Researcher: The target is an OmpR/PhoB-type domain-containing protein from Burkholderiales.

Target sequence: MRRSRPVSSATELGDLRFDRDTRRATVRGEPLELSPREWMLLELLLSQRDRVVTKDQIGEAWALDRTEAGAPSSIEVYIHRLRRKLEQSGLSIRTVRGLGYLLEAEA

Starting minibinder: QRRLSAEEMLREMERMAKESGSKEMYEAYQDFAREYRENPKRDRRILSSVYEEFRKKFEAAMAQ

Predicted structure:
Amino acid sequence: MRRSRPVSSATELGDLRFDRDTRRATVRGEPLELSPREWMLLELLLSQRDRVVTKDQIGEAWALDRTEAGAPSSIEVYIHRLRRKLEQSGLSIRTVRGLGYLLEAEA
Amino acid sequence: QRRLSAEEMLREMERMAKESGSKEMYEAYQDFAREYRENPKRDRRILSSVYEEFRKKFEAAMAQ
């Protein structure tokens, strides 16, 4: 009997597991509590791993989602919060001064 | 087609930063160049993306 394996939509990097279909993320198996904007930021950074993501790109991604009505905090605040939530994941968000941010796996 | 080497990308970033007259761009170049020289193997993966975004920023500044 042959078993087919479905193509997984989950991304695994370091100790992070990020599943778009279930909208769940874990670090070392523990659930990651993400606001909608933190989720979108992490999704964008993961899709562009090792590439610079500009503030304009982040703003454009957030503009497509109207679920967080009201004035958003600055991008820097969301980056700070996401950094803290990614502690012990083996990943870091690097600020590239004057250009944007990128997600990379630590050595 | 010829790809730029890592050293050529860094040199071009420096030239662009100086031509822009932008303190912000020059400081961005200096910070990245210092980090690259401290860990070239790590930063080589991202260098092309950093260079591309730096070039876009330069072109936008010069269009003003």

Modeller: Nothing here is measured in a lab: every structure and every effect is a computed prediction.

Researcher: What do the binder mutations Glu24Arg, Arg42Met and Ser49Pro do?

Modeller: Predicted affinity falls sharply, and the binder has no reliable placement. Glu24 makes no lasting contact, but Arg42 pairs with target Glu104, and Ser49 rests on target Arg51 while hydrogen-bonding to the target's Val52 backbone. Methionine lacks the charge, and proline loses the hydroxyl and may distort helix 3. We keep the starting design.

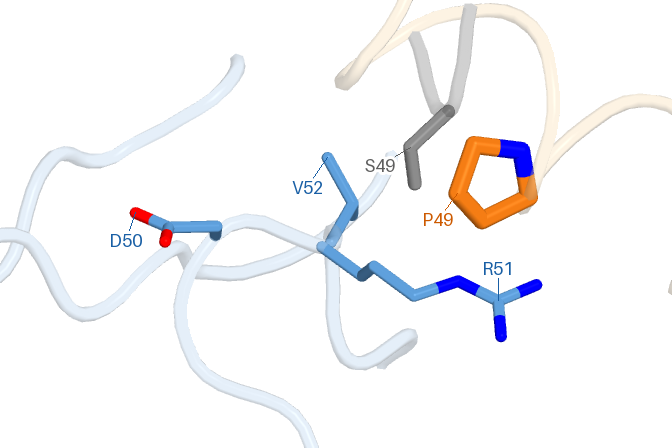
Ser49Pro near target Asp50, Arg51 and Val52, with old side chains gray, new ones orange and target residues blue. Each close-up shows one of several predicted models, with close polar atoms joined by dashes; only those that persist from model to model count as bonds in the text.

Researcher: What about Lys57Arg with Ala61Lys?

Modeller: Predicted affinity drops steeply. Arg57 keeps the hydrogen bond to the target's Gly98 backbone and adds packing on target Leu99, while position 61 stays uninvolved. Binder Val50 loses target Val96, but the contacts hardly explain so large a fall.

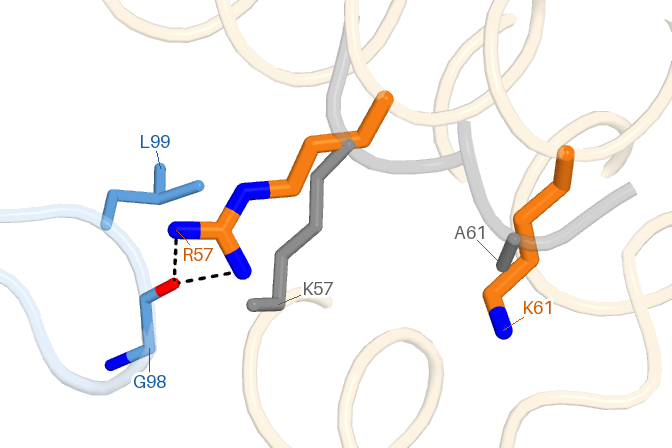
Lys57Arg and Ala61Lys with target Gly98 and Leu99.

Researcher: And Ala28Gln with Val50Leu?

Modeller: There is a large fall in predicted affinity, with no trustworthy pose. In the incumbent, our best design so far, Ala28 grazes target Arg97 and Val50 sits against target Val96. Polar glutamine or the longer leucine may fit poorly there.

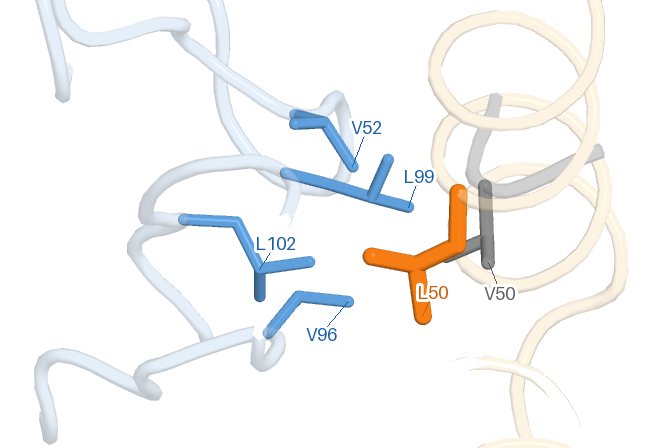
Val50Leu overlaid on the earlier pose, near target Val52, Val96, Leu99 and Leu102.

Researcher: How do Asp31Ser and Phe54Glu fare?

Modeller: Predicted affinity falls a long way, and the binding position becomes uncertain. Serine gives up a salt bridge to target Arg97, while glutamate replaces a ring that lies against target Leu99. A charge beside that greasy side chain is plausibly costly.

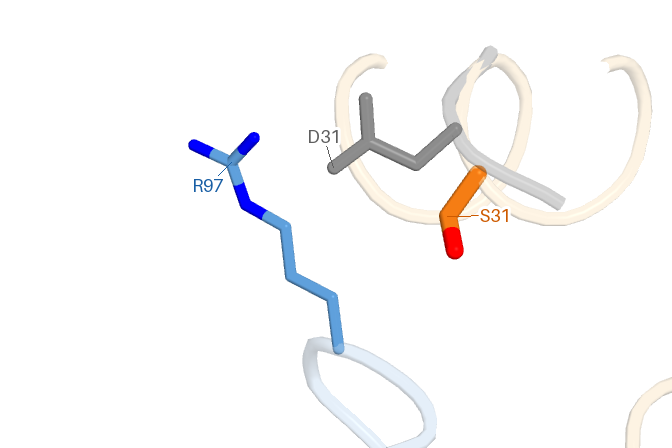
Asp31Ser overlaid on the earlier pose, beside target Arg97.

Researcher: Suppose we make Arg45Lys and Ser49Tyr.

Modeller: Predicted affinity falls heavily, again without a dependable pose. Lysine keeps the charge Arg45 offers target Asp50, though with less reach. Tyrosine may be too bulky where serine approaches the target's backbone.

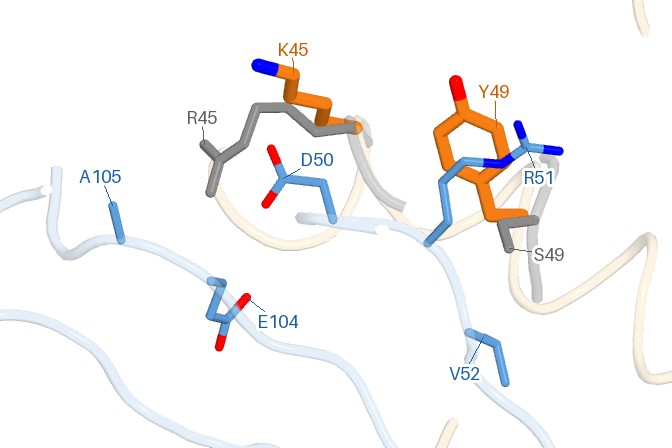
Ser49Tyr and Arg45Lys near target Asp50, Arg51, Val52, Glu104 and Ala105.

Researcher: What comes of Glu27Phe with Asp43Asn?

Modeller: Predicted affinity rises, making this the incumbent. In helix 2, Phe27 trades a salt bridge with target Arg97 for packing against it. In helix 3, Asp43 pairs with target Arg94 but sits near the like-charged target Glu104. Neutral Asn43 hydrogen-bonds to that arginine, presumably without the repulsion.

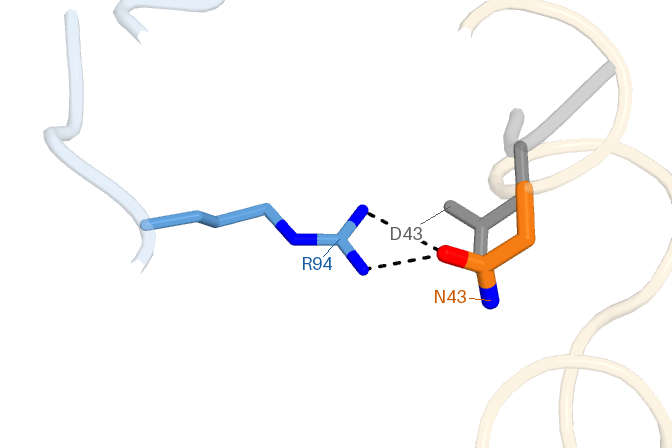
Asp43Asn beside target Arg94.

Researcher: Then Asp31Gly, Asn43Ser and Phe58Trp?

Modeller: Predicted affinity falls markedly. Gly31 abandons target Arg97, and the shorter Ser43 only brushes target Arg94. Position 58 stays off the interface. Binder Arg42 gains contacts with target Ser92 and Glu104, apparently too little compensation. Glycine may also loosen helix 2.

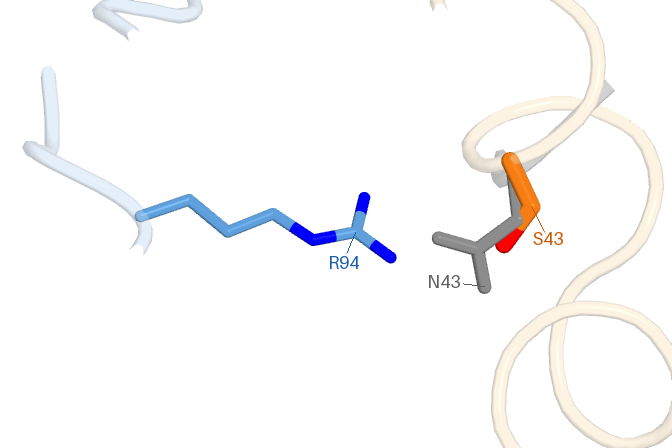
Asn43Ser beside target Arg94.

Researcher: How about Gln30Asn and Val50Ile?

Modeller: Predicted affinity falls. Position 30 has no stable contact either way, and Ile50 meets target Val96 just as valine does. The contacts leave this one unexplained.

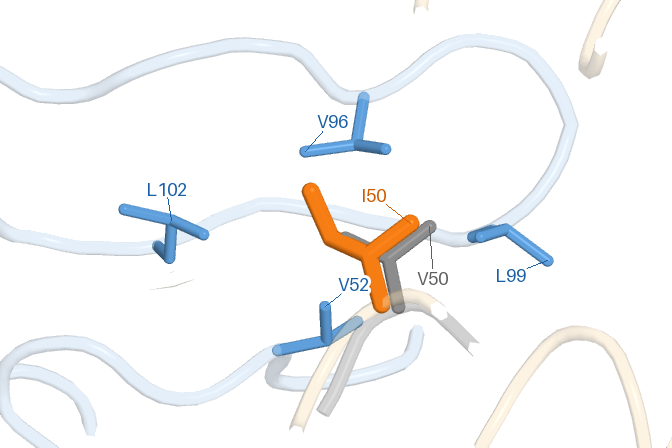
Val50Ile among target Val52, Val96, Leu99 and Leu102.

Researcher: What happens with Met25Leu and Ala28Ile?

Modeller: Predicted affinity rises, and both mutations join the incumbent. Position 25 remains out of contact. Ala28 only skims the target's Arg97 and Gly98, whereas Ile28 nestles against its Gly98 and Leu99. That hydrophobic fit is the likelier source of the gain, although the binder's Asp31, Val50 and Phe54 each lose some packing.

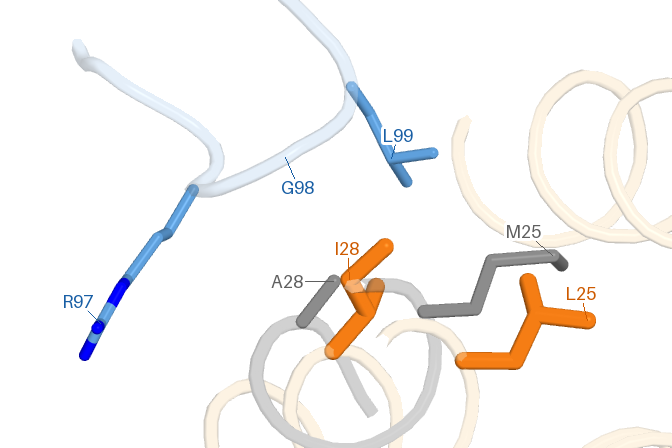
Ala28Ile and Met25Leu with target Arg97, Gly98 and Leu99.

Researcher: And Arg42Val with Phe54Met?

Modeller: This step brings a steep fall in predicted affinity. Val42 loses the salt bridge to target Glu104, while Met54, like the phenylalanine, scarcely reaches target Leu99. Some contacts form elsewhere, but binder Asn43 lets go of target Arg94, and binder Ile28 of target Gly98. Arg42 may help hold the binder in position.

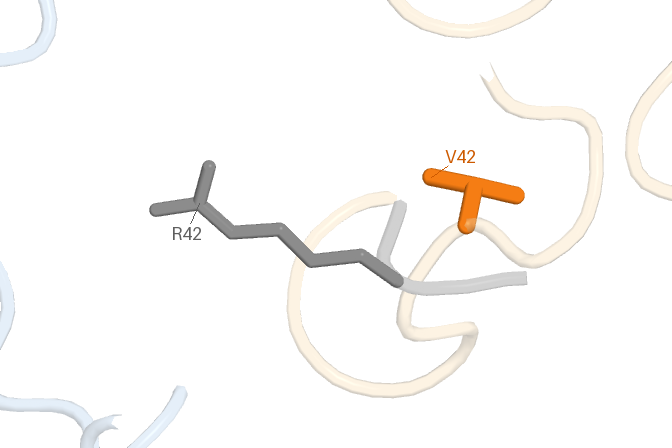
Arg42Val with the old binder overlaid on the new pose, and no target residue near enough to draw.

Researcher: What do Phe27Glu, Asp31Ser and Glu53Leu give?

Modeller: Predicted affinity rises, and all three are carried forward. Phe27 has by now lost its hold on target Arg97, and glutamate restores the salt bridge, while Ser31 packs against that arginine instead of pairing with it. Leu53 keeps the target's Val52 and Thr54 and adds its Leu99, which binder Val50 and Lys57 now also touch. Leucine probably suits this largely nonpolar patch better than an acid. Asp31Ser is evidently tolerable here, which casts suspicion on its earlier partner, Phe54Glu.

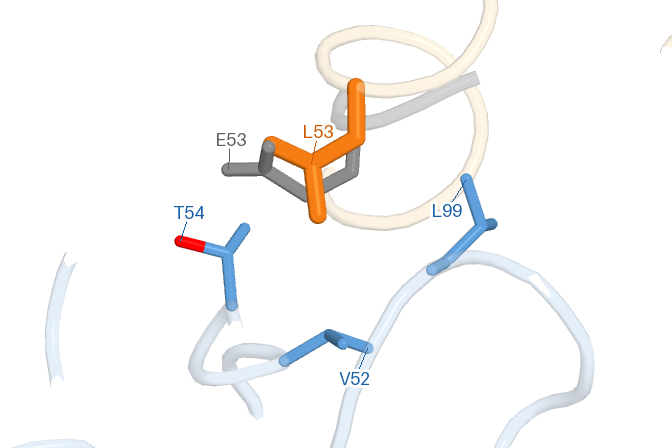
Glu53Leu against target Val52, Thr54 and Leu99.

Researcher: What about Ile28Tyr and Glu52Trp?

Modeller: Predicted affinity goes down. Tyr28 lies on the target's Arg97 and Gly98 but misses its Leu99. Binder Trp52 forfeits glutamate's salt bridge to target Arg51 and finds no replacement. Either loss could matter.

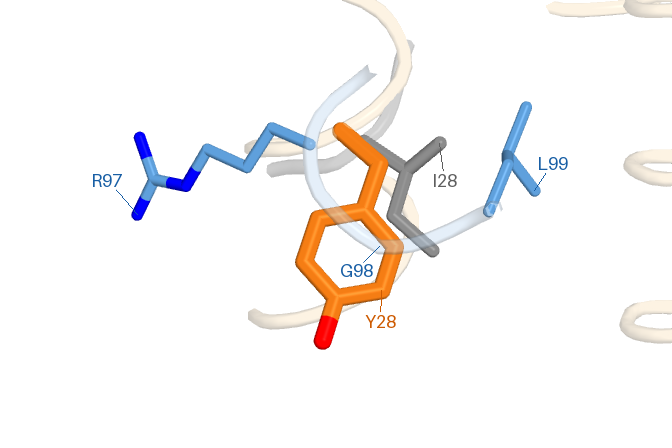
Ile28Tyr near target Arg97, Gly98 and Leu99.

Researcher: Suppose we try Ile28Arg with Ser31Asp.

Modeller: Predicted affinity falls sharply. Arg28 leaves target Leu99 and brings a positive charge near target Arg97, which is probably unfavorable. Asp31 pairs with that arginine, but binder Glu27 stops doing so.

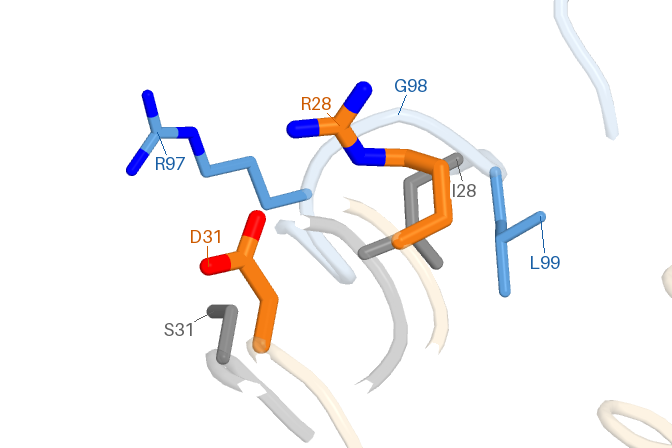
Ile28Arg and Ser31Asp near target Arg97, Gly98 and Leu99.

Researcher: How do Ile28Lys, Phe32Tyr and Leu53Val fare?

Modeller: The fall in predicted affinity is large. Lys28 and Val53 keep their predecessors' partners, and Tyr32 stays marginal. However, the binder's Glu27 and Ser31 both release target Arg97, and its Val50 loses target Leu99, despite a new salt bridge from binder Arg45 to target Glu104. A positive charge at 28 may again disturb the arginine.

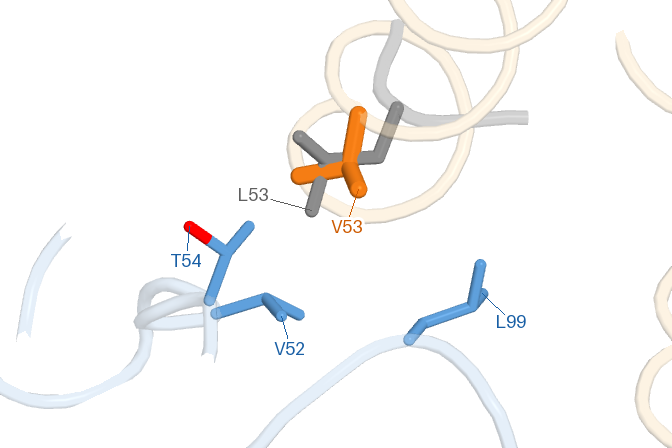
Leu53Val beside target Val52, Thr54 and Leu99.

Researcher: And Arg42Glu with Arg45Asp?

Modeller: Predicted affinity drops greatly. The arginines form salt bridges with the target's Glu104 and Asp50 respectively, and neither replacement holds any contact. Acids facing acids likely repel, outweighing any relief from separating binder Arg42 and target Arg94.

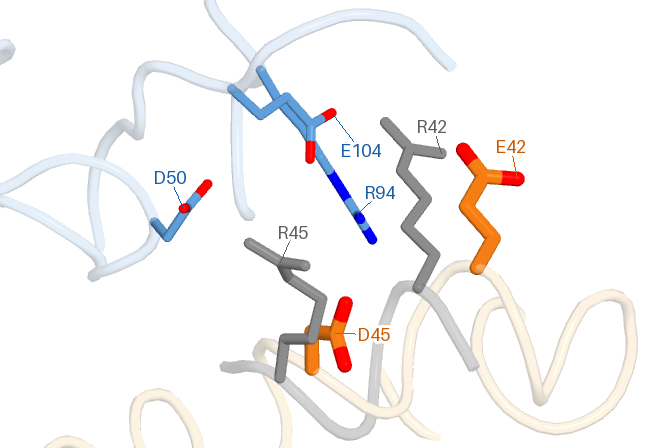
Arg42Glu and Arg45Asp near target Asp50, Arg94 and Glu104.

Researcher: What do Phe32Leu and Leu53Ala do?

Modeller: Predicted affinity falls. Position 32 remains peripheral, while Ala53 keeps the target's Val52 and Leu99 but no longer reaches its Thr54. The binder's Glu27, Ser31 and Val50 lose their contacts too. Alanine may underfill the patch.

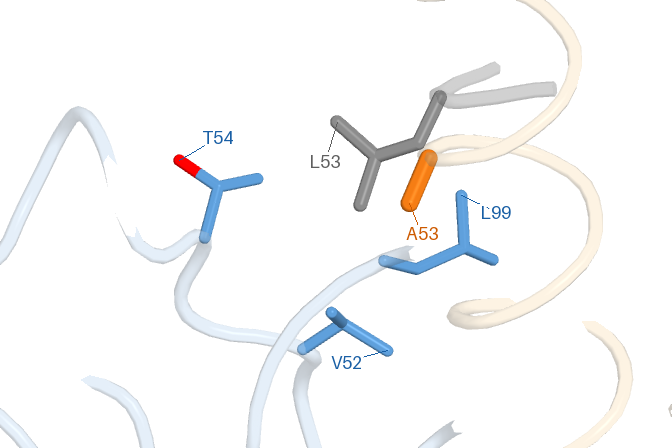
Leu53Ala beside target Val52, Thr54 and Leu99.

Researcher: Which design is best overall?

Modeller: The incumbent from step 11, with far higher predicted affinity than the start and a confidently modelled interface. It carries Met25Leu, Ala28Ile, Asp31Ser, Asp43Asn and Glu53Leu, with position 27 back to glutamate.

Final sequence: QRRLSAEEMLREMERMAKESGSKELYEIYQSFAREYRENPKRNRRILSSVYELFRKKFEAAMAQ

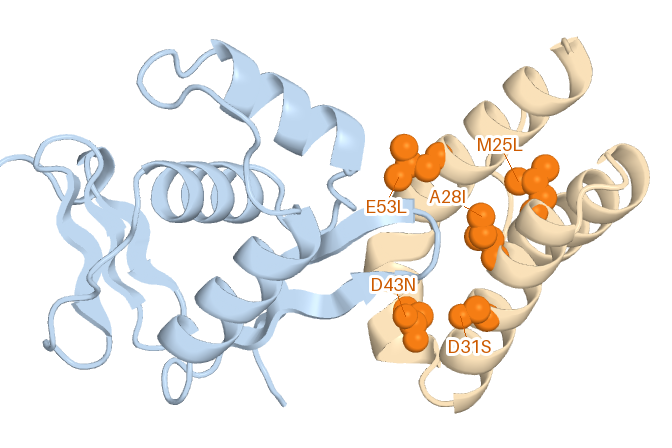
The final complex, target pale blue and binder pale orange, with side chains that differ from the start as orange spheres.

Researcher: So what does this target want from a binder?

Modeller: Every step combines mutations, so individual roles are inferences. The predictions favor hydrophobic packing around target Leu99, from binder Ile28, Val50, Leu53 and the aliphatic stem of Lys57, with binder Ile46 on target Leu102.

Around that patch, they favor complementary charges: binder Glu27, Glu35 and Glu52 facing the target's Arg97, Arg94 and Arg51, and binder Arg42 and Arg45 facing its Glu104 and Asp50. Neutral Asn43 suits a spot near both charges, and small serines suit 31 and 49.

They disfavor positive charge at binder position 28, losing the arginines at 42 and 45, proline or bulk at 49, larger side chains at 50, smaller ones at 53, and an acid at 54.